# Antibody side chains at the surface of a fosfomycin resistance protein

The target is a bacterial fosfomycin resistance protein: MTIKKIYACWVYVSDLEVSKAFFQQLGFVLKFQQEDWVEFDFGATSFAILKRPAEKGKVKPQKTRIMFEVDDMENLYETLKSQNIRLIGTIRYETYGKLLTFEDPDGNWFEFFEDKK

The starting antibody Fv, with heavy (HC) and light (LC) chains each numbered sequentially: VH: EVQLVESGGGLVQPGGSLRLSCAASGFNSDVTRINWVRQAPGKGLEWVGEIIRWDKSITTHYAESVKGRFTISRDDSKNSLYLQMNSLKTEDTAVYYCARLVTEQRARFGSVSYLDPWGQGTTVTVSS VL: DIVMTQTPLSLSVTPGQPASISCKSSQSLVNYNGSDALNWVLQKPGQSPQRLIYEADNRFSGVPDRFSGSGSGTDFTLKISRVEAEDVGVYYCMQVLEHPTFGQGTKLEIK

In silico complex, binder last:
């Protein structure tokens, strides 16, 4: 038995079309869509959104945070600000890289990461 | 130990220019964030701008009240940072401090930010 | 910019008595890691500012334990349990979620 790779990372969303548009605005490229699932292409793996069933329970706090690698964090930051994307703070400059936290329409938190070359 | 010393303050007329220096010593990190903070007579502290060195790249940011008039730069050969102030106004009269923004890792991915050290300050008076 | 509002702007305190300073931010200071990006800074007469508290409630090394910070989100408090003569100066709250911005300052004097 061999674990091969991470096939996809995904989050729950409340409105599939609203969230699809949000991630497309960020530059995510559609791979395919199903009734309750939208998958974005990242080559060897995918990012996806899954529509929640009609409310039966409370949304649990996010315990995992997905990190998307980017280039030119400073230009990205200005673009996100101009698009009114909700950011948590500003760019964080660490010795290992640059980080920026953003929030989607459902309150999910994600990271952009620029690796140190 | 990091030390910051400002210099270059003085009296200047409105519309004039002045260049402040911040001599920096004791840095041993690939990441350096230095902020200029000013304090008008009898008033509180006001952020003016920052210069960030991350590895080999340089980024600057400015308060809206000074954007377009002030420029922050560095000279690695002299371990110095500069605040070039152009088109000075009476509202720019203040003591100018440079201060390092420290991002101190206290845990894996758990960093703390604060300003330390502060320089002693240099006084700029803009008066006709 | 994130606006920081301090109250009171001035305090006159008898030595040995407590002091309390309130700081409110125009938006939540909760950072990516769930901590509050709020510092307290003291500027003693004739001196440059010096650090006191980070992440709302943690004292820096060398800061006396009579200083304590509390609060979260948008509402924060600095307390001095027993004011001493060396505590005179101007106290600032400062947010570091974004570029630093400061409260107006609270001047502490001895009666």
């Amino acid at each position: 038995m061999t674990i091969k790779k991470i096939y996809a990372c995904w989050v729950y969303v409340s409105d599939l079309e609203v969230s699809k548009a949000f991630f497309q605005q960020l530059g995510f490229v559609l791979k395919f869509q199903q009734e309750d699932w939208v998958e974005f292409d990242f080559g060897a793996t995918s990012f996806a959104i899954l529509k929640r069933p009609a409310e039966k329970g409370k949304v649990k706090p996010q315990k995992t945070r997905i990190m998307f690698e980017v280039d030119d964090m400073e230009n990205l930051y200005e673009t996100l600000k101009s698009q009114n994307i909700r950011l948590i703070g500003t760019i964080r400059y660490e010795t290992y890289g640059k980080l920026l936290t953003f929030e989607d329409p459902d309150g999910n938190w994600f990271e952009f990461f620029e690796d140190k070359k | 130990e990091v030390q910051l010393v400002e210099s270059g303050g003085g009296l200047v007329q409105p519309g004039g220019s002045l260049r402040l220096s911040c001599a920096a010593s004791g840095f041993n990190s690939d990441v350096t964030r230095i902020n200029w903070v000013r304090q008008a007579p009898g008033k509180g502290l006001e952020w003016v701008g920052e210069i960030i060195r991350w590895d080999k790249s340089i980024t600057t940011h400015y308060a809206e009240s000074v954007k377009g008039r002030f420029t922050i730069s560095r000279d690695d050969s002299k371990n110095s940072l500069y605040l070039q102030m152009n088109s000075l106004k009476t509202e720019d009269t203040a003591v100018y401090y440079c201060a390092r923004l420290v991002t101190e890792q206290r845990a894996r991915f758990g960093s703390v930010s604060y300003l330390d050290p502060w320089g002693q300050g240099t006084t700029v008076t803009v008066s006709s | 910019d994130i606006v920081m509002t301090q109250t009171p702007l001035s305090l006159s305190v008898t030595p040995g008595q407590p002091a309390s300073i309130s700081c409110k931010s125009s938006q939540s200071l909760v950072n990516y890691n769930g901590s509050d990006a709020l510092n307290w800074v003291l500027q003693k007469p004739g001196q440059s500012p010096q650090r006191l508290i980070y992440e709302a409630d943690n004292r820096f090394s060398g800061v006396p334990d009579r200083f304590s910070g509390s609060g979260s989100g948008t509402d924060f408090t600095l307390k001095i349990s027993r004011v001493e003569a060396e505590d005179v100066g101007v106290y600032y709250c400062m947010q570091v979620l974004e570029h630093p911005t400061f409260g107006q300052g609270t001047k502490l004097e001895i009666k």

Every structure and every effect on binding described here is a computational prediction, not a measurement.

## The loops facing target residues 88 to 94

Will the target be bound less tightly after LC p.Tyr32Arg/p.Leu97Arg?

Result: Yes, far less tightly, by prediction. The starting design remains the reference, the best design so far and the basis for the next candidate.

In CDR-L1, LC Tyr32 rests against target Arg92 and Thr101 and makes a backbone hydrogen bond to target Arg65. In CDR-L3, LC Leu97 covers target Gly89. The candidate cannot be placed reliably, so its contacts are unknown. Adding positive charge near target arginines while removing packing surfaces is plausibly costly, but neither change can be singled out.

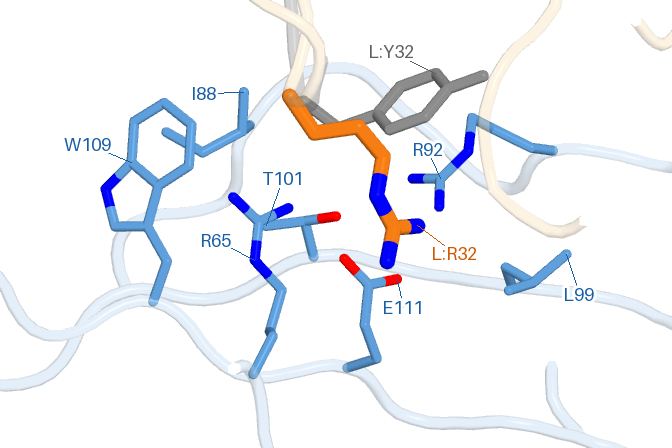
LC p.Tyr32Arg is overlaid on the reference pose, with the old side chain gray, the new one orange, and target residues including Arg65, Arg92 and Thr101 blue. The close-ups each come from a single predicted structure, whose polar contacts are dashed; a bond that most other predictions lack is treated as absent in the text.

How would HC p.Ser113Tyr alter the interaction with the target?

Result: It is predicted to strengthen it, and this candidate becomes the reference.

The serine in CDR-H3 has no lasting contact, whereas tyrosine reaches far enough to lie against target Arg92 and hydrogen-bond to target Glu94. Nearby, HC Arg108 gains a backbone hydrogen bond to target Tyr96, and HC Phe109 settles onto target Met67 and Leu99. The ring and its hydroxyl may therefore help both directly and by positioning the loop.

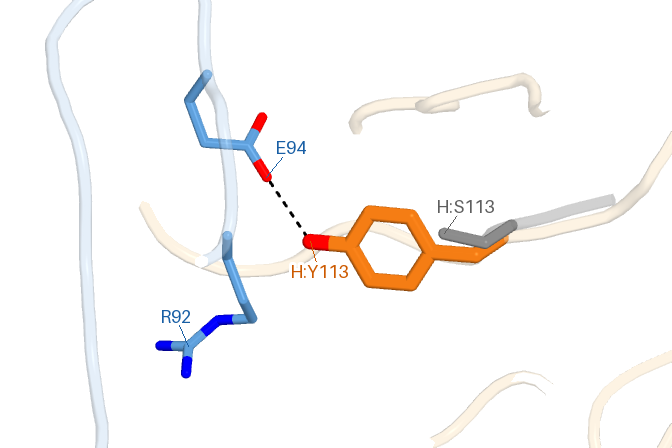
HC p.Ser113Tyr is shown with target Arg92 and Glu94.

Can HC p.Trp54Leu/p.Ser111Tyr be regarded as beneficial for engaging the target?

Result: No, the pair is computed to be detrimental and is dropped.

HC Trp54 in CDR-H2 spans target Tyr93, Gly97, Lys98 and Lys116 and hydrogen-bonds to the backbone of target Glu94. Leucine, smaller and without a side-chain donor, loses that bond and the Lys116 contact. In CDR-H3, HC Tyr111 trades the serine's hydrogen bond to target Glu94 for packing against target Glu94 and Tyr96. Either lost bond could contribute to the decline.

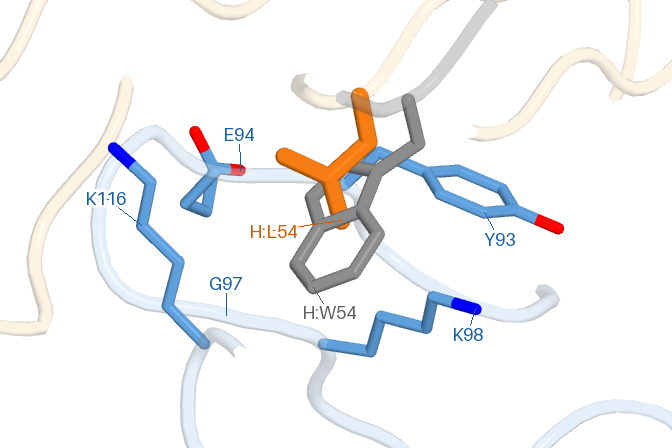
HC p.Trp54Leu is shown with target Tyr93, Glu94, Gly97, Lys98 and Lys116.

What would you expect HC p.Ile52Trp to do to the strength of binding, if anything?

Result: Probably weaken it, according to the prediction, so isoleucine stays.

Both side chains meet target Tyr93 from CDR-H2, but with tryptophan present, HC Val31 in CDR-H1 loses its own contact with that ring. The extra bulk seems to disturb a fit shared between loops.

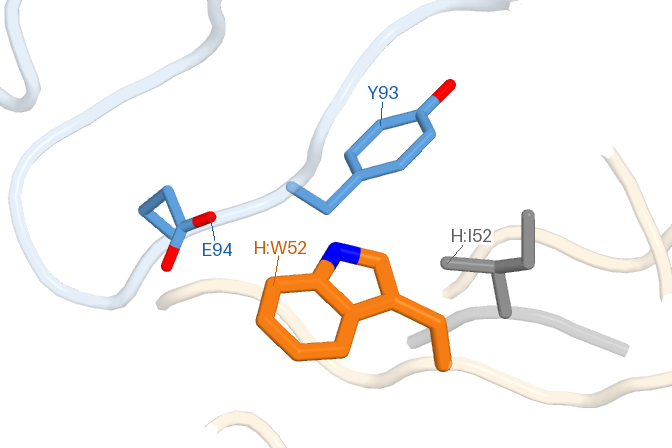
HC p.Ile52Trp appears beside target Tyr93 and Glu94.

## Around target Trp109 and Tyr93

Suppose someone swaps in LC p.Gly34Glu. Would that be an upgrade for binding?

Result: Yes, a predicted upgrade, and it is carried forward in the new reference.

Glycine at this CDR-L1 position has no stable target partner, and glutamate only grazes target Trp109. So light a contact does not explain the gain, although a negative charge may suit the basic target residues near this loop.

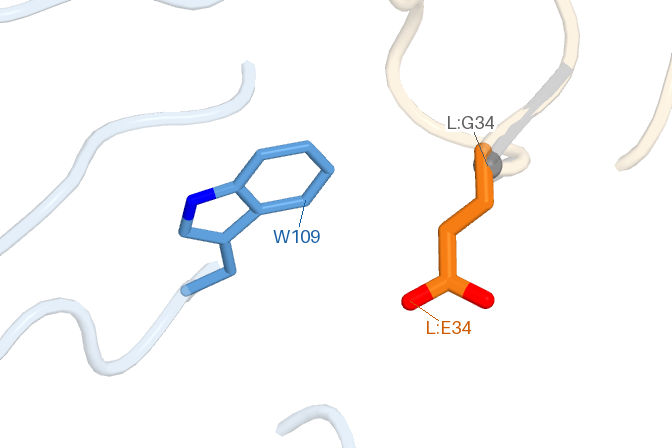
LC p.Gly34Glu is shown with target Trp109.

Will the antibody hold the target less tightly after HC p.Ile52Tyr?

Result: Yes, less tightly in the model, and the reference stands.

Tyrosine preserves the packing against target Tyr93 and even adds a hydrogen bond to it, so the contacts alone do not account for the loss. Since tryptophan also fares worse, this CDR-H2 site appears to prefer a compact aliphatic side chain to an aromatic one.

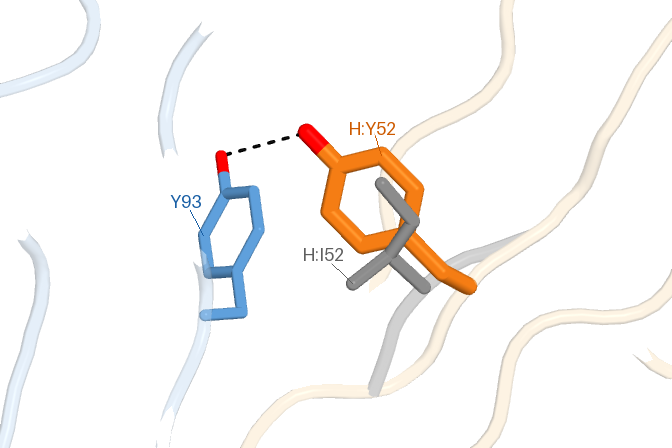
HC p.Ile52Tyr appears beside target Tyr93.

How would LC p.Val30Ile affect the interaction?

Result: It likely would not, as predicted binding is about the same. Valine stays.

Both residues skim target Ile88 and Trp109 from CDR-L1. One more carbon at this margin apparently buries too little surface to matter.

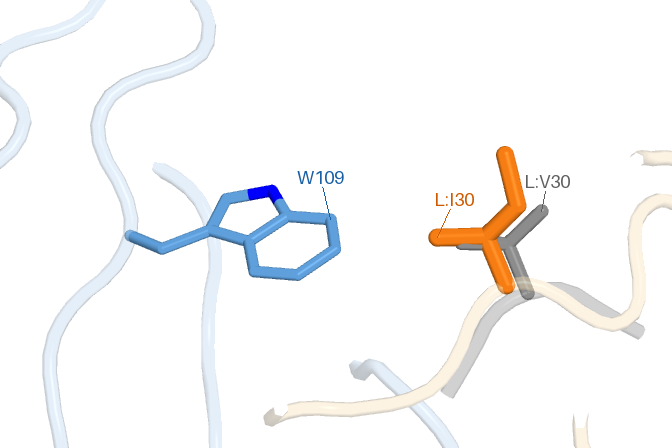
LC p.Val30Ile is shown with target Trp109.

Can HC p.Arg33Val/p.Thr103Ser be counted as beneficial for engagement?

Result: Yes, the pair is modelled as beneficial, and both changes enter the reference.

HC Arg33 in CDR-H1 brushes target Ile91 and Tyr93, while valine makes no persistent contact. In CDR-H3, HC Thr103 only just reaches target Tyr93 and Glu94, but serine forms a hydrogen bond to that glutamate. Losing the methyl group may let the hydroxyl turn toward the carboxylate, though this candidate alone cannot divide the credit.

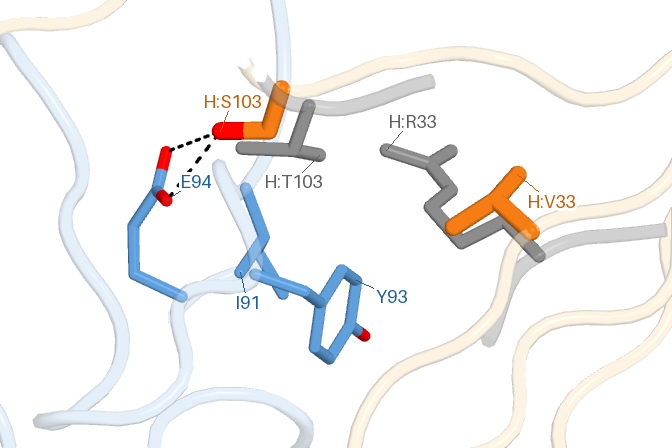
HC p.Arg33Val/p.Thr103Ser is shown with target Ile91, Tyr93 and Glu94.

What do you expect LC p.Tyr32Leu to do to binding strength?

Result: Probably weaken it greatly, the computation says, so tyrosine is kept.

Leucine retains the backbone hydrogen bond to target Arg65 and the packing against target Arg92, but no longer reaches target Thr101. Across the interface, HC Phe109 loses target Phe113, while HC Arg108 gains packing against target Tyr96. The long, flat tyrosine may help seat both antibody chains.

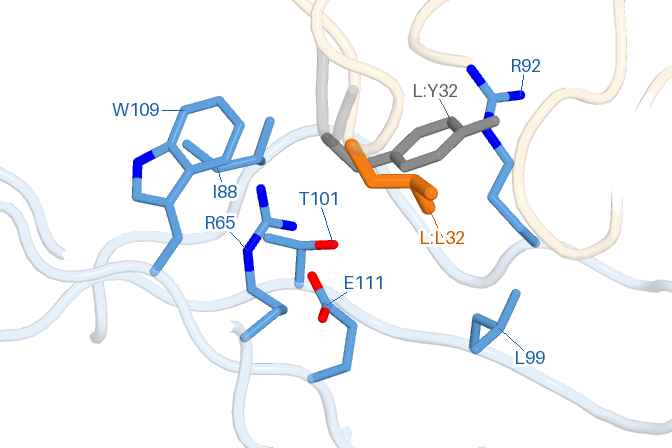
LC p.Tyr32Leu is shown among target residues including Arg65, Arg92 and Thr101.

## Along CDR-H3 and the neighboring loops

Suppose we introduce HC p.Gly110Gln. Is that an upgrade?

Result: No, the prediction is more of a wash, and glycine remains.

Either residue makes only glancing contact with target Tyr96. Its CDR-H3 neighbor HC Phe109 gains a backbone hydrogen bond to that tyrosine, showing that an added bond need not bring a net benefit.

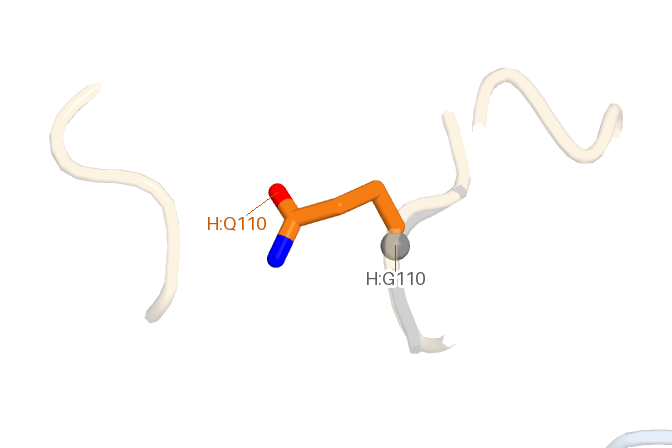
HC p.Gly110Gln is shown with no target residue close enough to draw.

Will the target be held less tightly after LC p.Asp57Ser?

Result: No, it is expected to be held about equally tightly. The reference is unchanged.

Neither aspartate nor serine makes a consistent target contact from this CDR-L2 position, which probably explains why removing the charge matters so little.

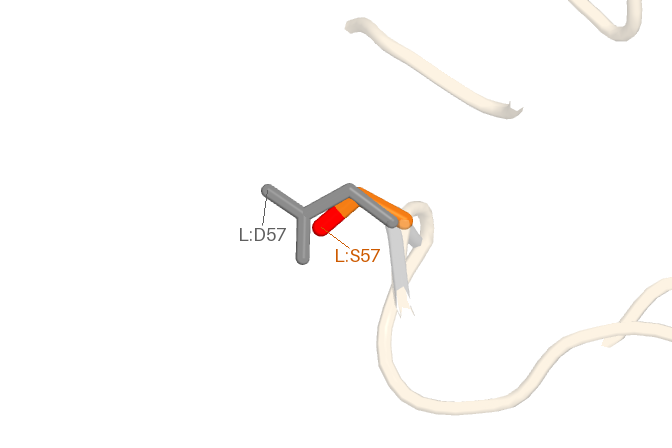
LC p.Asp57Ser is shown with no target residue within drawing distance.

How would LC p.Asn31Val alter the interaction?

Result: It would weaken it, as modelled, so asparagine is retained.

LC Asn31 in CDR-L1 lightly touches target Ile88 and Trp109, and valine keeps only the latter. Next door, LC Tyr32 loses target Thr101, a contact also missing in the LC Leu32 candidate. Asparagine may support a loop shape that positions the tyrosine, which a branched, nonpolar valine could distort.

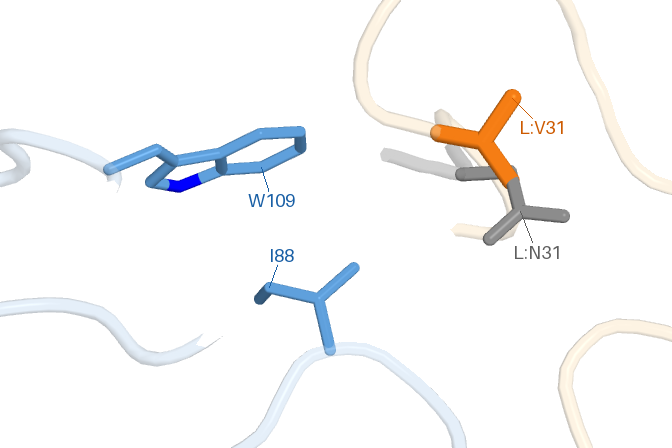
LC p.Asn31Val appears with target Ile88 and Trp109.

Can HC p.Val33Arg/LC p.Asp57Ser be regarded as beneficial?

Result: No, the pair is predicted to be inconsequential and is not adopted.

Restoring HC Arg33 brings back its faint contacts with target Ile91 and Tyr93, while LC Ser57 again finds no regular partner. Because the LC change is neutral alone, the choice at HC 33 seems to matter little. By inference, HC Ser103 is the likelier source of the earlier paired gain.

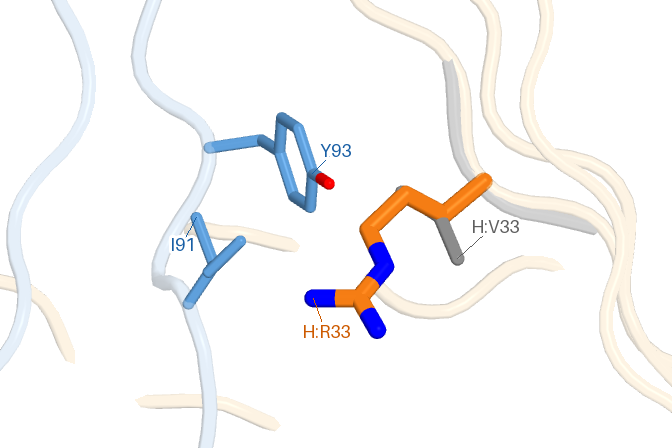
HC p.Val33Arg is shown with target Ile91 and Tyr93.

## From target Gly89 to Phe113 and Lys116

Suppose a candidate carries HC p.Ile52Tyr/LC p.Leu97His. Would that be an upgrade?

Result: No, a large predicted downgrade, and neither change is kept.

HC Tyr52 still lies against target Tyr93, and LC His97 covers target Ile88 and Gly89 as leucine does in the reference. However, LC Glu98 loses its contact with target Thr90. Polar histidine may suit this nonpolar patch poorly, but its share is uncertain, since the HC change alone is already harmful in an earlier reference.

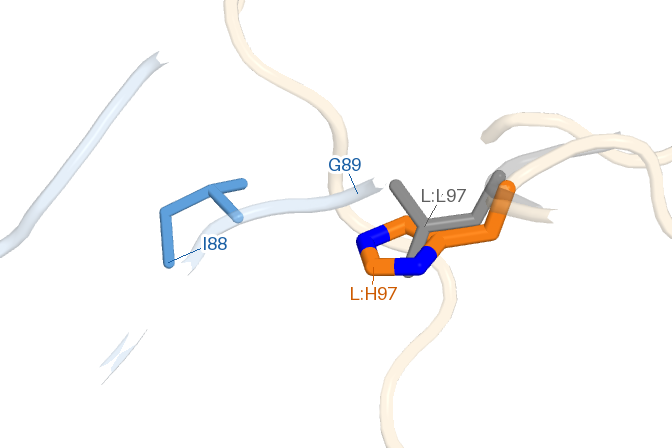
LC p.Leu97His appears beside target Ile88 and Gly89.

What, if anything, would you expect from LC p.Glu98Gln?

Result: Probably nothing, since computed binding stays about level. Glutamate remains.

Both side chains lean on target Thr90 from CDR-L3. They are nearly the same size, so this contact seems to depend more on shape than on charge.

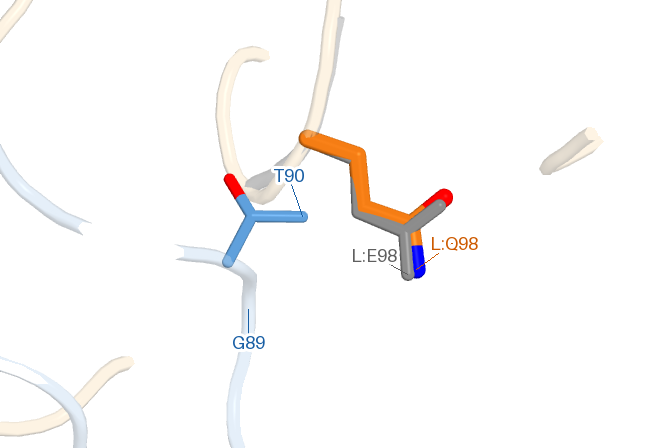
LC p.Glu98Gln is shown with target Gly89 and Thr90.

Will binding be looser after HC p.Asp55Gly?

Result: No, about equally tight by prediction, and the reference holds.

HC Asp55 in CDR-H2 rests against target Lys116, which glycine scarcely reaches. The contact may be dispensable because that lysine has other partners, including a salt bridge with HC Asp30.

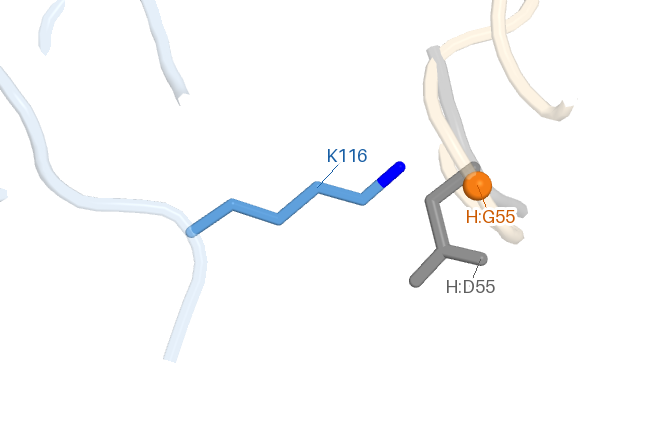
HC p.Asp55Gly appears beside target Lys116.

How would HC p.Phe109Val affect the interaction with the target?

Result: It is expected to weaken it, so phenylalanine stays.

From CDR-H3, HC Phe109 fits against a hydrophobic patch formed by target Met67, Tyr96, Leu99 and Phe113. Valine keeps the others but falls short of Phe113, and new packing between HC Arg108 and target Tyr96 does not compensate. The patch seems to need reach as well as nonpolar character.

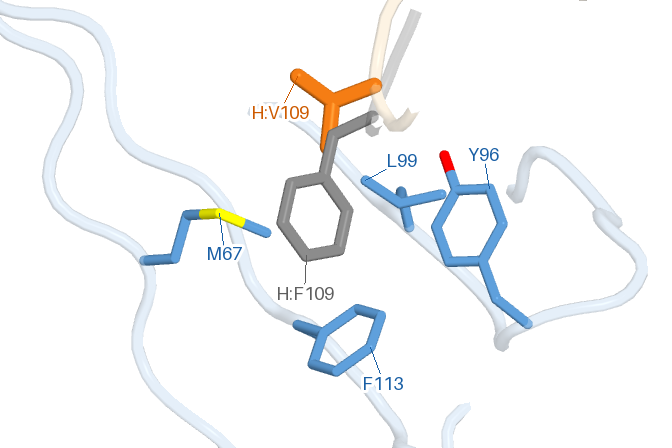
HC p.Phe109Val is shown with target Met67, Tyr96, Leu99 and Phe113.

## The whole interface

The best design overall carries HC p.Arg33Val/p.Thr103Ser/p.Ser113Tyr and LC p.Gly34Glu. It is predicted to bind far better than the start, with moderate confidence in the modelled interface.

Its sequence is: VH: EVQLVESGGGLVQPGGSLRLSCAASGFNSDVTVINWVRQAPGKGLEWVGEIIRWDKSITTHYAESVKGRFTISRDDSKNSLYLQMNSLKTEDTAVYYCARLVSEQRARFGSVYYLDPWGQGTTVTVSS VL: DIVMTQTPLSLSVTPGQPASISCKSSQSLVNYNESDALNWVLQKPGQSPQRLIYEADNRFSGVPDRFSGSGSGTDFTLKISRVEAEDVGVYYCMQVLEHPTFGQGTKLEIK

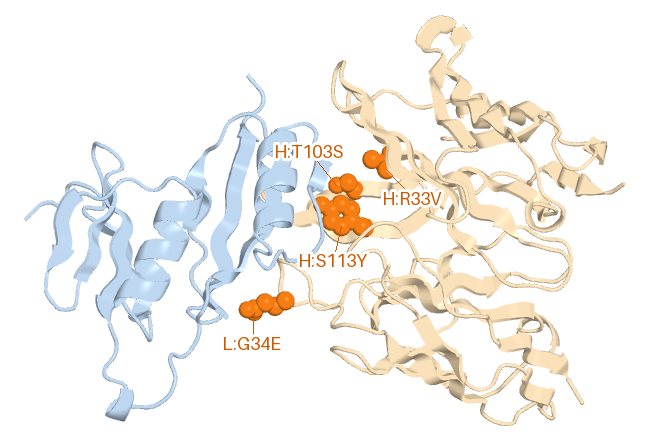
The final complex shows the target in pale blue and the antibody in pale orange, with side chains that differ from the start as orange spheres.

What, then, does this target want from a binder? The predictions favor hydroxyl groups around target Glu94, supplied by HC Ser103, Ser111 and Tyr113. They also favor well-placed aromatic rings: HC Tyr113 and LC Tyr32 against target Arg92, the latter extending to target Thr101, and HC Phe109 reaching target Phe113. HC Trp54 and LC Leu97 look worth keeping, although they, like HC Ser111, are changed only in pairs. Glutamate is preferred at LC 34, and in the final model it forms a salt bridge with target Lys63, a plausible reason for its benefit.

There appears to be some freedom at HC 33, 55 and 110 and at LC 30, 57 and 98. The predictions argue against aromatic bulk in place of HC Ile52, smaller aliphatic residues in place of LC Tyr32 or HC Phe109, valine in place of LC Asn31, and paired arginines at LC 32 and 97.